The target was a DUF2175 family protein from Ferroplasma sp., or possibly one domain of it. Its site combined strands and loops near the N-terminus with neighboring helices, offering aromatic, aliphatic and charged side chains to a nanobody binder.

Target sequence: MEYGCYVCNKIIKTGEKFTFTKEGPVHMDCFVAAERKKVPEGKAEYLRNLSMILDYELTMLVSLLSLKSEDKETSELIRRRINAIEKQAGETTGLIYNL

Starting nanobody: QVQLQESGGGLVQPGGSLRLSCAASGDIDSAVAQGWYRQSPGKQRELVATIASWLEDNHVYSVKGRFTISRENAKNAWYLQMNSLKPEDTGVYYCHAFSYYTGSSWGQGTQVTVSS

Predicted starting complex, target first:
Amino acid sequence: MEYGCYVCNKIIKTGEKFTFTKEGPVHMDCFVAAERKKVPEGKAEYLRNLSMILDYELTMLVSLLSLKSEDKETSELIRRRINAIEKQAGETTGLIYNL
Amino acid sequence: QVQLQESGGGLVQPGGSLRLSCAASGDIDSAVAQGWYRQSPGKQRELVATIASWLEDNHVYSVKGRFTISRENAKNAWYLQMNSLKPEDTGVYYCHAFSYYTGSSWGQGTQVTVSS
């Protein structure tokens, strides 16, 4: 099953950075650009900073997803780190969405 | 792994209502989104409703206007309340969960048929 970005209507491909809102899946860059149009000028710097944080979080997720280990303890640690970061990316997404 | 099972589909008359349920087992705490998709014959699977994990509300009004998604985190379950059903709502409805680690998890689908 392939996801469509709700901003650009293009397929979200493997390895691309994306997130979810109540409108569905969306490319990270599409999401930030769409939210920038709604944000008052007084909050533009805050949006920029949150967008950088989201970019770092999603970049780390992509990197950790490629990290493999046959060691059981290491593999479980990687899974827990991915799970923690995806929750943080969700929180950052929510902060941007509600600006 | 997350395993999902839908229930509540069936045949209903136009104007009627159905409530679909999704029961999840496994590592649902890692999901970043739960939702419902549908696929009508000859069409692509489309999003019906979703709840992102970062939303604090357990009820979210559907963008379709007639449907509402809700969740019960304590039961690892979410629901699609479908009101004022029309023949065009006929299709297979899939519950859906997503995490970056696991990717998409899909139920097997439940048929909803709206017909006189």

All structures and binding effects came from computer models rather than measurements. Numbering runs sequentially along each chain, not by an antibody scheme. Every mutation was made in the binder, on the current lead, which at first was the starting nanobody.

The first trial examined V32K+T50W+F98W. Val32 in CDR1 had packed on target Glu86, Thr50 in CDR2 on target Lys22, and Phe98 in CDR3 on target Tyr3, Phe18 and Phe20. Predicted binding was greatly diminished. No reliable pose emerged; three larger side chains may have crowded the interface.

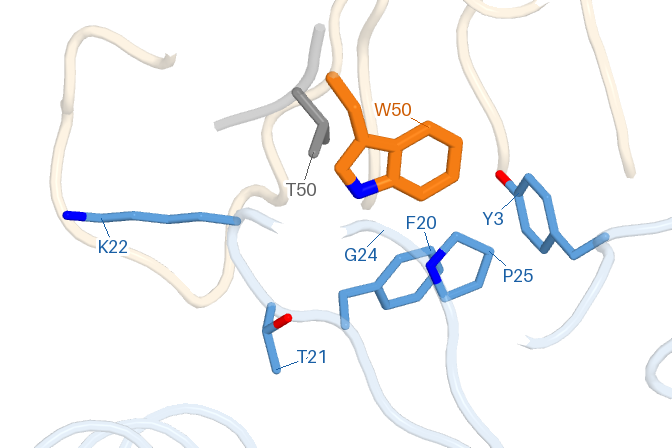
T50W is shown by target Tyr3, Phe20 and Lys22, with the old side chain gray, the new one orange and target residues blue. Dashes in these pictures mark polar contacts in a single prediction; some don't hold up in repeat predictions, and the text doesn't count them.

Next came D29N+W54F+Y100R. Asp29 had grazed target Lys87. Trp54 in CDR2 had hydrogen-bonded to the target's Phe20 backbone and packed on its Thr21, Gly90, Thr93, Gly94 and Tyr97. Tyr100 in CDR3 had hydrogen-bonded to target Phe18 and Glu86 and packed on both and on Leu61. The predicted effect was severely detrimental. The pose shifted, moving Phe54 onto target Glu86 and Lys87. Arg100 formed a salt bridge with that glutamate, apparently too little to offset losing the tryptophan's contacts.

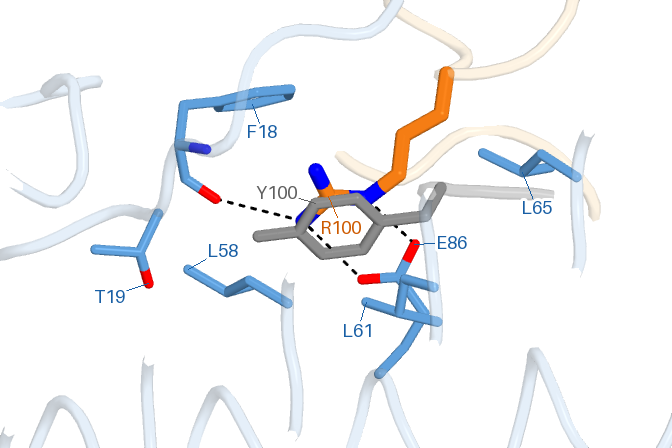
Y100R is shown with target Phe18, Leu61, Leu65 and Glu86.

D29G+T50G+Y100S shrank the peripheral Asp29, the threonine against target Lys22 and the tyrosine between target Phe18 and Leu61. Incorporating these was predicted to reduce affinity sharply. The binder found no dependable placement, plausibly because glycine and serine left too little packing surface.

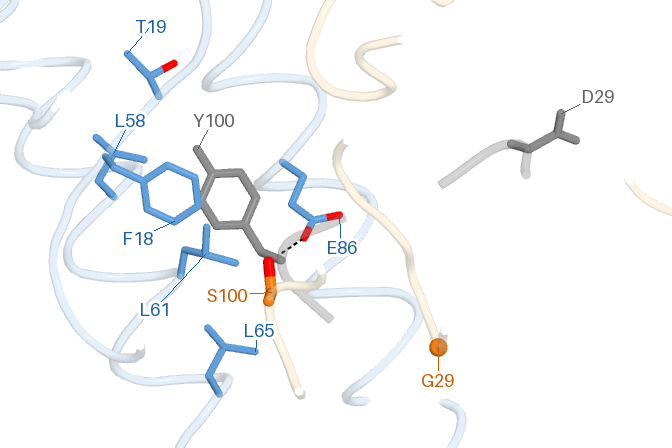
Y100S and D29G are shown with target Phe18, Leu61 and Glu86.

In A52P+E56K+F98M, Ala52 of CDR2 had touched target Thr21, Glu56 had lacked a steady partner, and Phe98 had met the target's aromatic cluster. There was reason to expect stronger binding, and this became the current lead. Pro52 spread across target Phe20, Thr21 and Lys22, Met98 kept the aromatic contacts, and Lys56 remained unengaged. Tyr100 gained target Phe20 but lost its backbone bond to Glu86. Proline may have braced the loop while flexible methionine fitted among the rings, though neither was isolated.

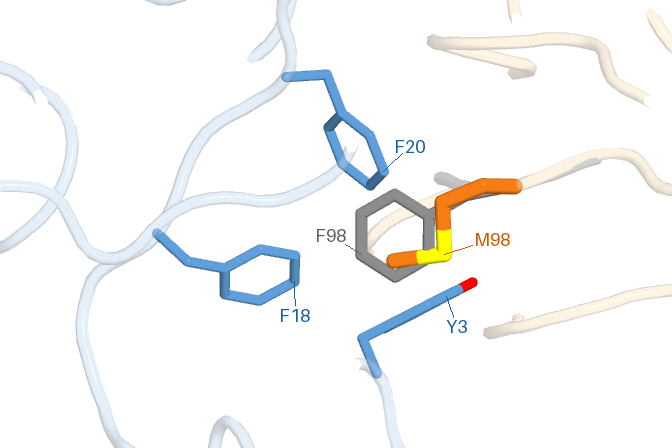
F98M is shown beside target Tyr3, Phe18 and Phe20.

D27N+Y101W+S104D altered Asp27's salt bridge to target Arg79, Tyr101's packing on target Arg79 and Ile82, and Ser104's hydrogen bond to target Tyr3. The prediction: essentially no change in binding, so the current lead stayed. The salt bridge vanished, but Trp101 also reached target Ile78, and Asp104 bonded to both Tyr3 and the Met1 backbone of the target. Gains and losses may have cancelled.

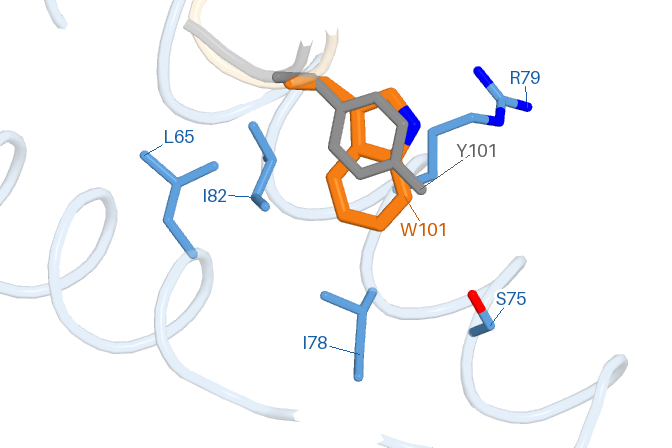
Y101W is shown near target Ile78, Arg79 and Ile82.

The next trial examined S30A+P52A+S104V. Ser30 had skimmed target Arg79, Asn83 and Glu86, Pro52 had covered target residues 20 to 22, and Ser104 had bonded to target Tyr3. Modelled binding fell steeply. Val104 could only pack, Ala52 made no lasting contact, and Trp54 lost its hydrogen bond and its packing on target Thr21 and Tyr97. This suggested that proline had helped seat the tryptophan.

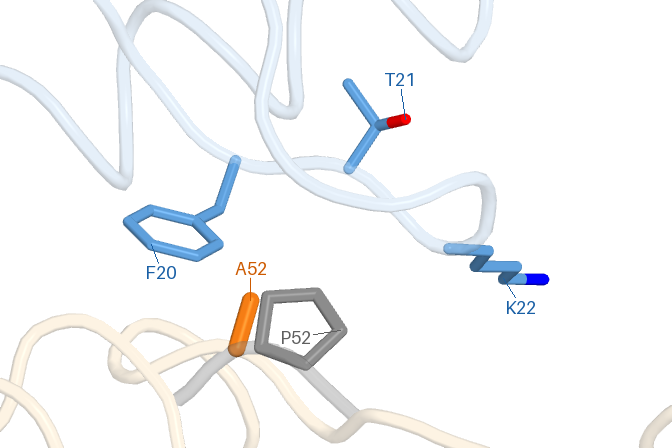
P52A is shown with target Phe20, Thr21 and Lys22.

D27Q+Y100I+Y101W replaced the two binder residues touching target Arg79, along with Tyr100, which had bonded to the target's Phe18 backbone and packed on its Phe18, Phe20, Leu61, Leu65 and Glu86. The computed effect was detrimental. Gln27 found no partner, and Ile100 held the helices but left the strand. Since Y101W and loss of the salt bridge had been tolerated earlier, isoleucine was the likeliest cause.

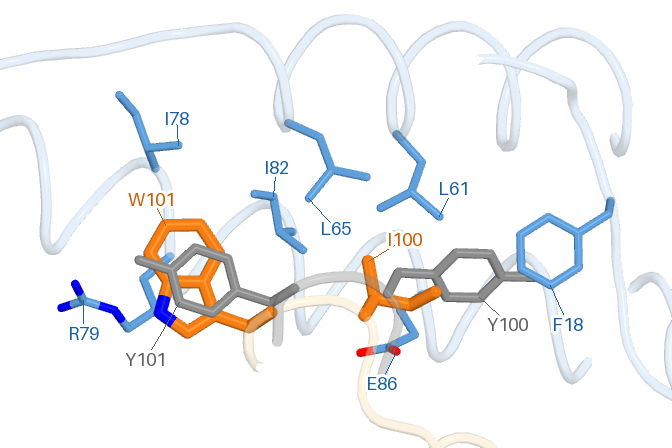
Y100I and Y101W are shown with target Phe18, Leu61, Arg79 and Ile82.

A33Y+Y100F+Y101L changed Ala33, which rested on target Phe20, and the tyrosines facing target Phe18 and Ile82. Incorporating it was predicted to reduce affinity. Tyr33 and Leu101 kept their predecessors' partners, while Phe100 retained most packing but lost the bond to the target's Phe18 backbone. The missing hydroxyl may have mattered, as may the added bulk at binder position 33.

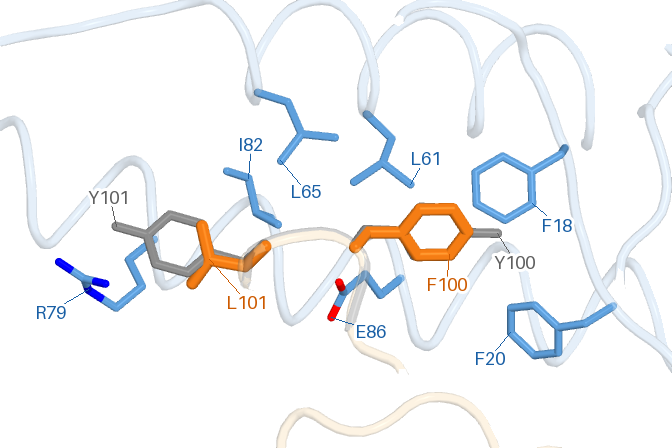
Y100F and Y101L are shown with target Phe18, Phe20, Arg79 and Ile82.

With W54L+Y101F+S104G, the residues replaced had spanned the target's strand and last helix, packed on its Arg79 and Ile82, and bonded to its Tyr3. Binding was expected to be much weaker. Leu54 reached only target Lys87 and Gly90, Phe101 moved to target Leu65, and Gly104 scarcely met Tyr3. Leucine probably lacked the reach, as well as the hydrogen-bond donor, to bridge strand and helix.

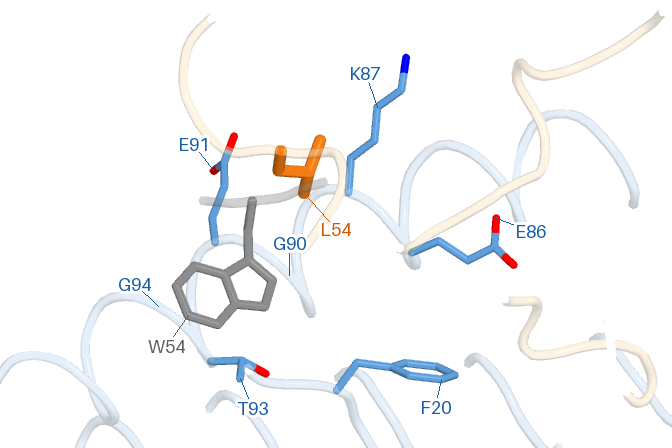
W54L is shown near target Phe20, Lys87 and Gly90.

W54I+M98Y+Y101F revisited the bridging tryptophan, the methionine among target Tyr3, Phe18 and Phe20, and the tyrosine on target Arg79 and Ile82. The prediction: a far worse binder. Tyr98 and Phe101 preserved that packing, but Ile54 touched only target Gly90 and Glu91, again pointing to the lost indole.

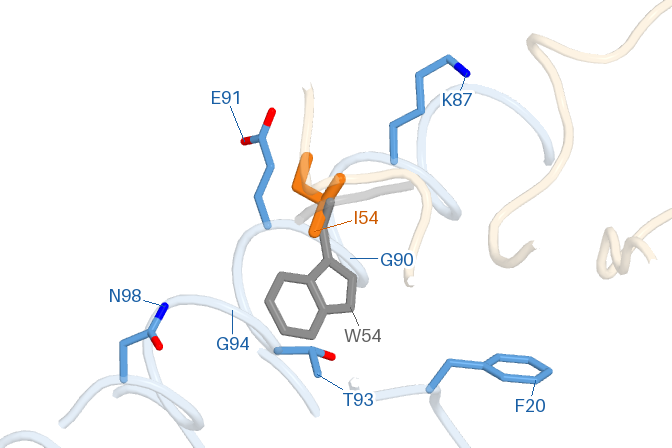
W54I is shown near target Phe20, Gly90 and Glu91.

Then came M98W+S99Q+Y101S. Met98 had lain in the target's aromatic cluster, Ser99 had brushed target Glu86, and Tyr101 had covered target Arg79 and Ile82. Predicted binding was diminished. Trp98 kept the same partners, Gln99 added nothing, and Ser101 made only glancing contacts. Tyr100 also left target Phe20, so reduced packing was a plausible cause.

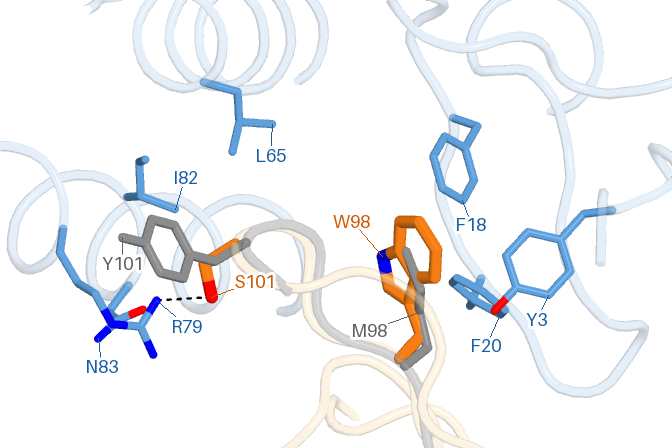
M98W and Y101S are shown with target Tyr3, Phe18, Phe20 and Ile82.

D27N+T50S+W54Y changed the residues paired with target Arg79, resting on target Lys22 and bonded to target Phe20. The modelled effect was unfavorable. The salt bridge disappeared and Ser50 made only faint contact. Tyr54 kept most of the tryptophan's packing and bonded to the target's Lys22 backbone instead. An aromatic with a donor thus seemed a partial substitute, perhaps explaining why the loss was milder than with other replacements there.

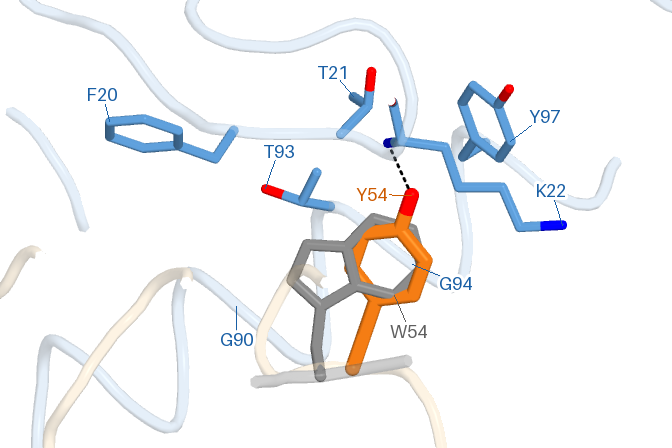
W54Y is shown with target Thr21, Lys22, Thr93 and Tyr97.

D29S+S30R+V32A lay wholly in CDR1, where Asp29 had no steady partner, Ser30 had skimmed the helix around target Asn83, and Val32 had packed on target Phe20 and Glu86. Incorporating it was predicted to boost affinity, and it became the current lead. Arg30 packed on and hydrogen-bonded to target Asn83, Ala32 kept Phe20, and Ser29 stayed unengaged. In CDR3, Met98 traded target Phe18 for Pro25, Ser99's backbone bonded to target Tyr3, Tyr100 switched its hydrogen bond to target Thr19, and Tyr101 left target Arg79. Arginine's reach and alanine's compactness may together have let the loops settle better.

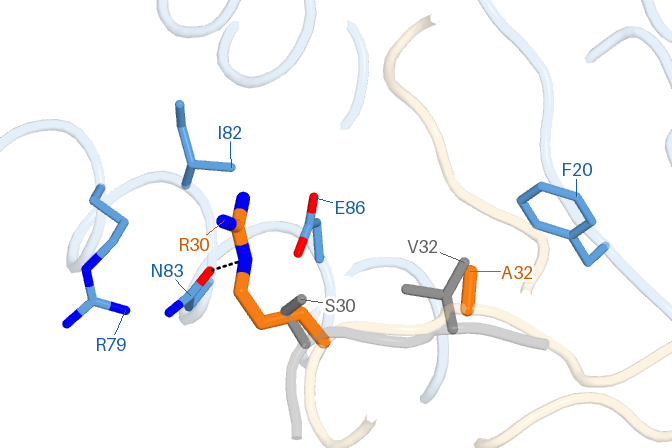
S30R and V32A are shown with target Phe20, Asn83 and Glu86.

In A32G+Y101S+T102L, Ala32 had rested on target Phe20, Tyr101 had only grazed target Leu65 and Glu86, and Thr102 had no regular contact. There was reason to expect weaker binding. Gly32 nearly lost the target's ring, and Leu102 stayed unengaged. Ser101 bonded to target Asn83 and Glu86, but Arg30 let go of Asn83, so the new bonds seemingly came at the expense of existing contacts.

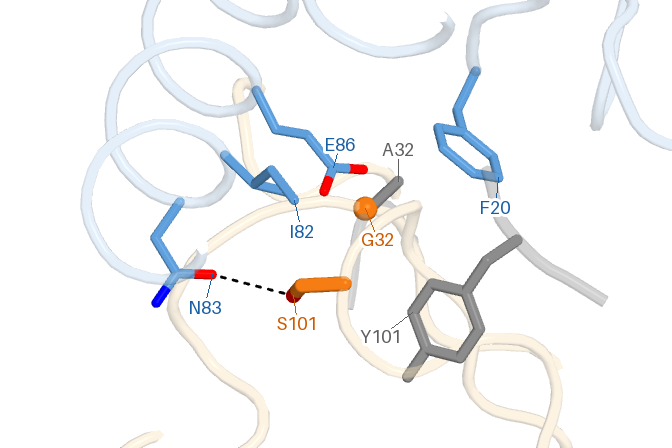
Y101S and A32G are shown by target Phe20, Asn83 and Glu86, with the old binder laid onto the new pose.

R30N+T50Y+S99M replaced residues engaging target Asn83, Lys22 and Tyr3, respectively. The prediction: a much worse binder. Asn30 and Met99 lost their predecessors' hydrogen bonds, although Tyr50 packed broadly and bonded to the target backbone at Thr21 and Gly24. The contacts did not readily explain so large a drop.

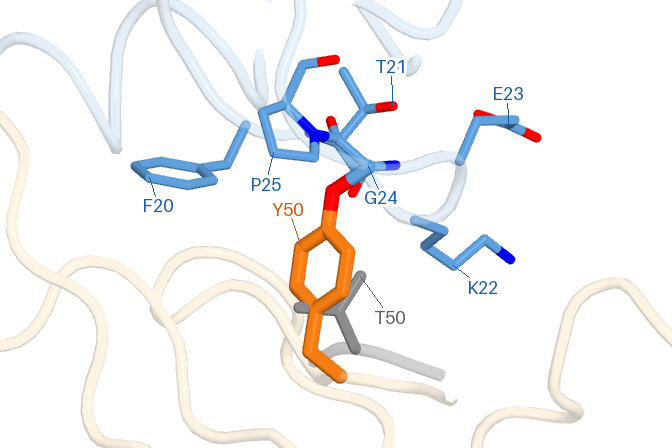
T50Y is shown near target Phe20, Thr21, Gly24 and Pro25.

The following trial examined R30L+S99R+Y101H. Arg30 had bonded to target Asn83, Ser99's backbone to target Tyr3, and Tyr101 had lain lightly against target Leu65 and Glu86. Predicted binding was about unchanged, and the current lead stayed. Leu30 disengaged, His101 packed on target Leu65, and Ser104 lost its hydrogen bond. Arg99 kept the backbone bond, took over target Asn83 and formed a salt bridge with Glu86, so one arginine apparently compensated for the other.

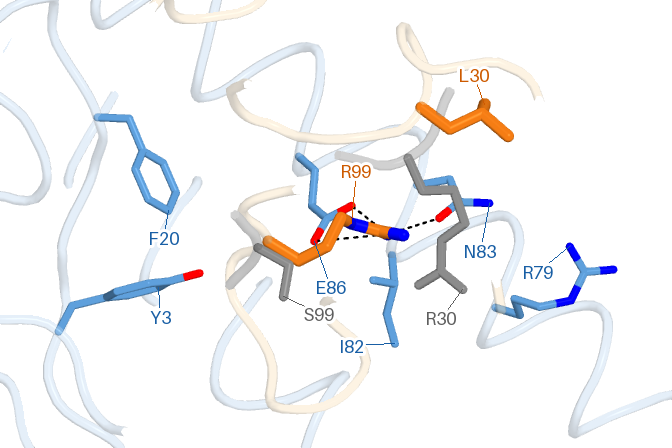
S99R and R30L are shown with target Tyr3, Asn83 and Glu86.

A32K+W54M+Y100R changed the alanine on target Phe20, the bridging tryptophan and the tyrosine bonded to target Thr19. The computed effect was strongly detrimental. No trustworthy pose remained, probably because both aromatic anchors were gone and charges had been placed beside hydrophobic surface.

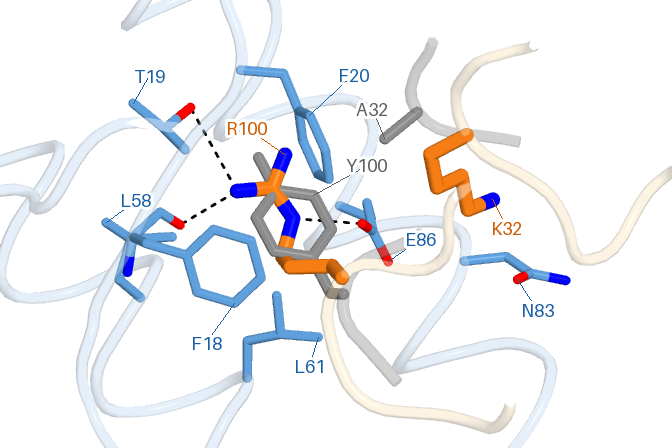
Y100R and A32K are shown with target Thr19, Phe20, Leu61 and Glu86.

In A33V+L55D+S99M, Ala33 had packed on target Phe20, Leu55 on target Lys22, and Ser99's backbone had bonded to target Tyr3. Incorporating it was predicted to reduce affinity greatly. Val33 and Met99 kept those contacts, and Asp55 formed a salt bridge with the lysine. However, Thr50 and Val60 stopped packing on that lysine, and His96 lost its bond to target Tyr3. The charge pair may have been a poor exchange for nonpolar cover along the lysine's chain.

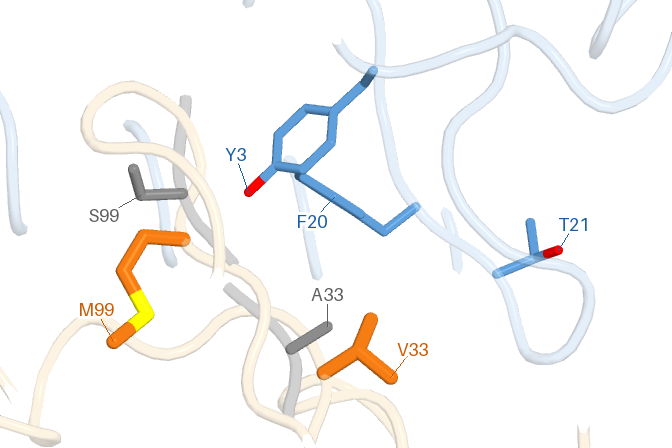
S99M and A33V are shown with target Tyr3, Phe20 and Thr21.

The best design combined A52P+E56K+F98M with D29S+S30R+V32A and was predicted to bind far better than the starting nanobody, with a confidently modelled interface.

Final nanobody: QVQLQESGGGLVQPGGSLRLSCAASGDISRAAAQGWYRQSPGKQRELVATIPSWLKDNHVYSVKGRFTISRENAKNAWYLQMNSLKPEDTGVYYCHAMSYYTGSSWGQGTQVTVSS

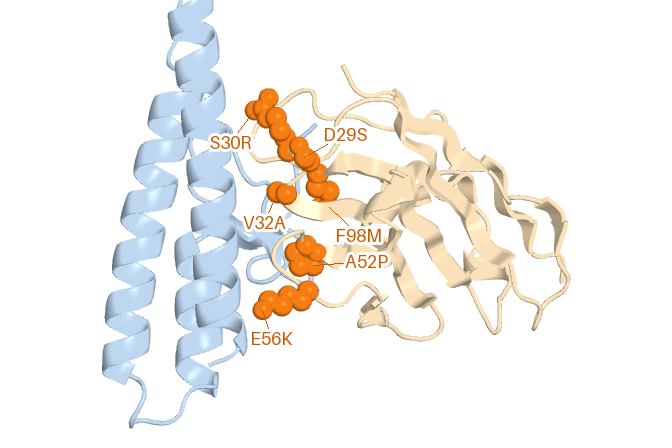
The whole final complex is shown with the target pale blue, the binder pale orange and side chains differing from the start as orange spheres.

Because mutations always came in groups, individual preferences remained inferences. The predictions most consistently favored two aromatic anchors with hydrogen-bond donors: Trp54, joining the target's Phe20 backbone to its Gly90 to Tyr97 helix face, and Tyr100, joining target Phe18 and Thr19 to Leu58, Leu61 and Glu86. Every trial replacing either fared worse.

Around them, the predictions favored alanines at binder positions 32 and 33 against target Phe20; Thr50, Pro52 and Leu55 around target Lys22; and flexible Met98 among target Tyr3, Phe20 and Pro25. They also favored the polar His96 and Ser104 at target Tyr3, framework Arg45 and Trp106 on target Met1, and an arginine reaching target Asn83 from binder position 30 or 99. Binder positions 27 and 101 appeared more forgiving. The choices to avoid, on these predictions, were lysine at binder position 32, large aromatics or glycine at 50, methionine at 99, and salt bridges gained by giving up established packing.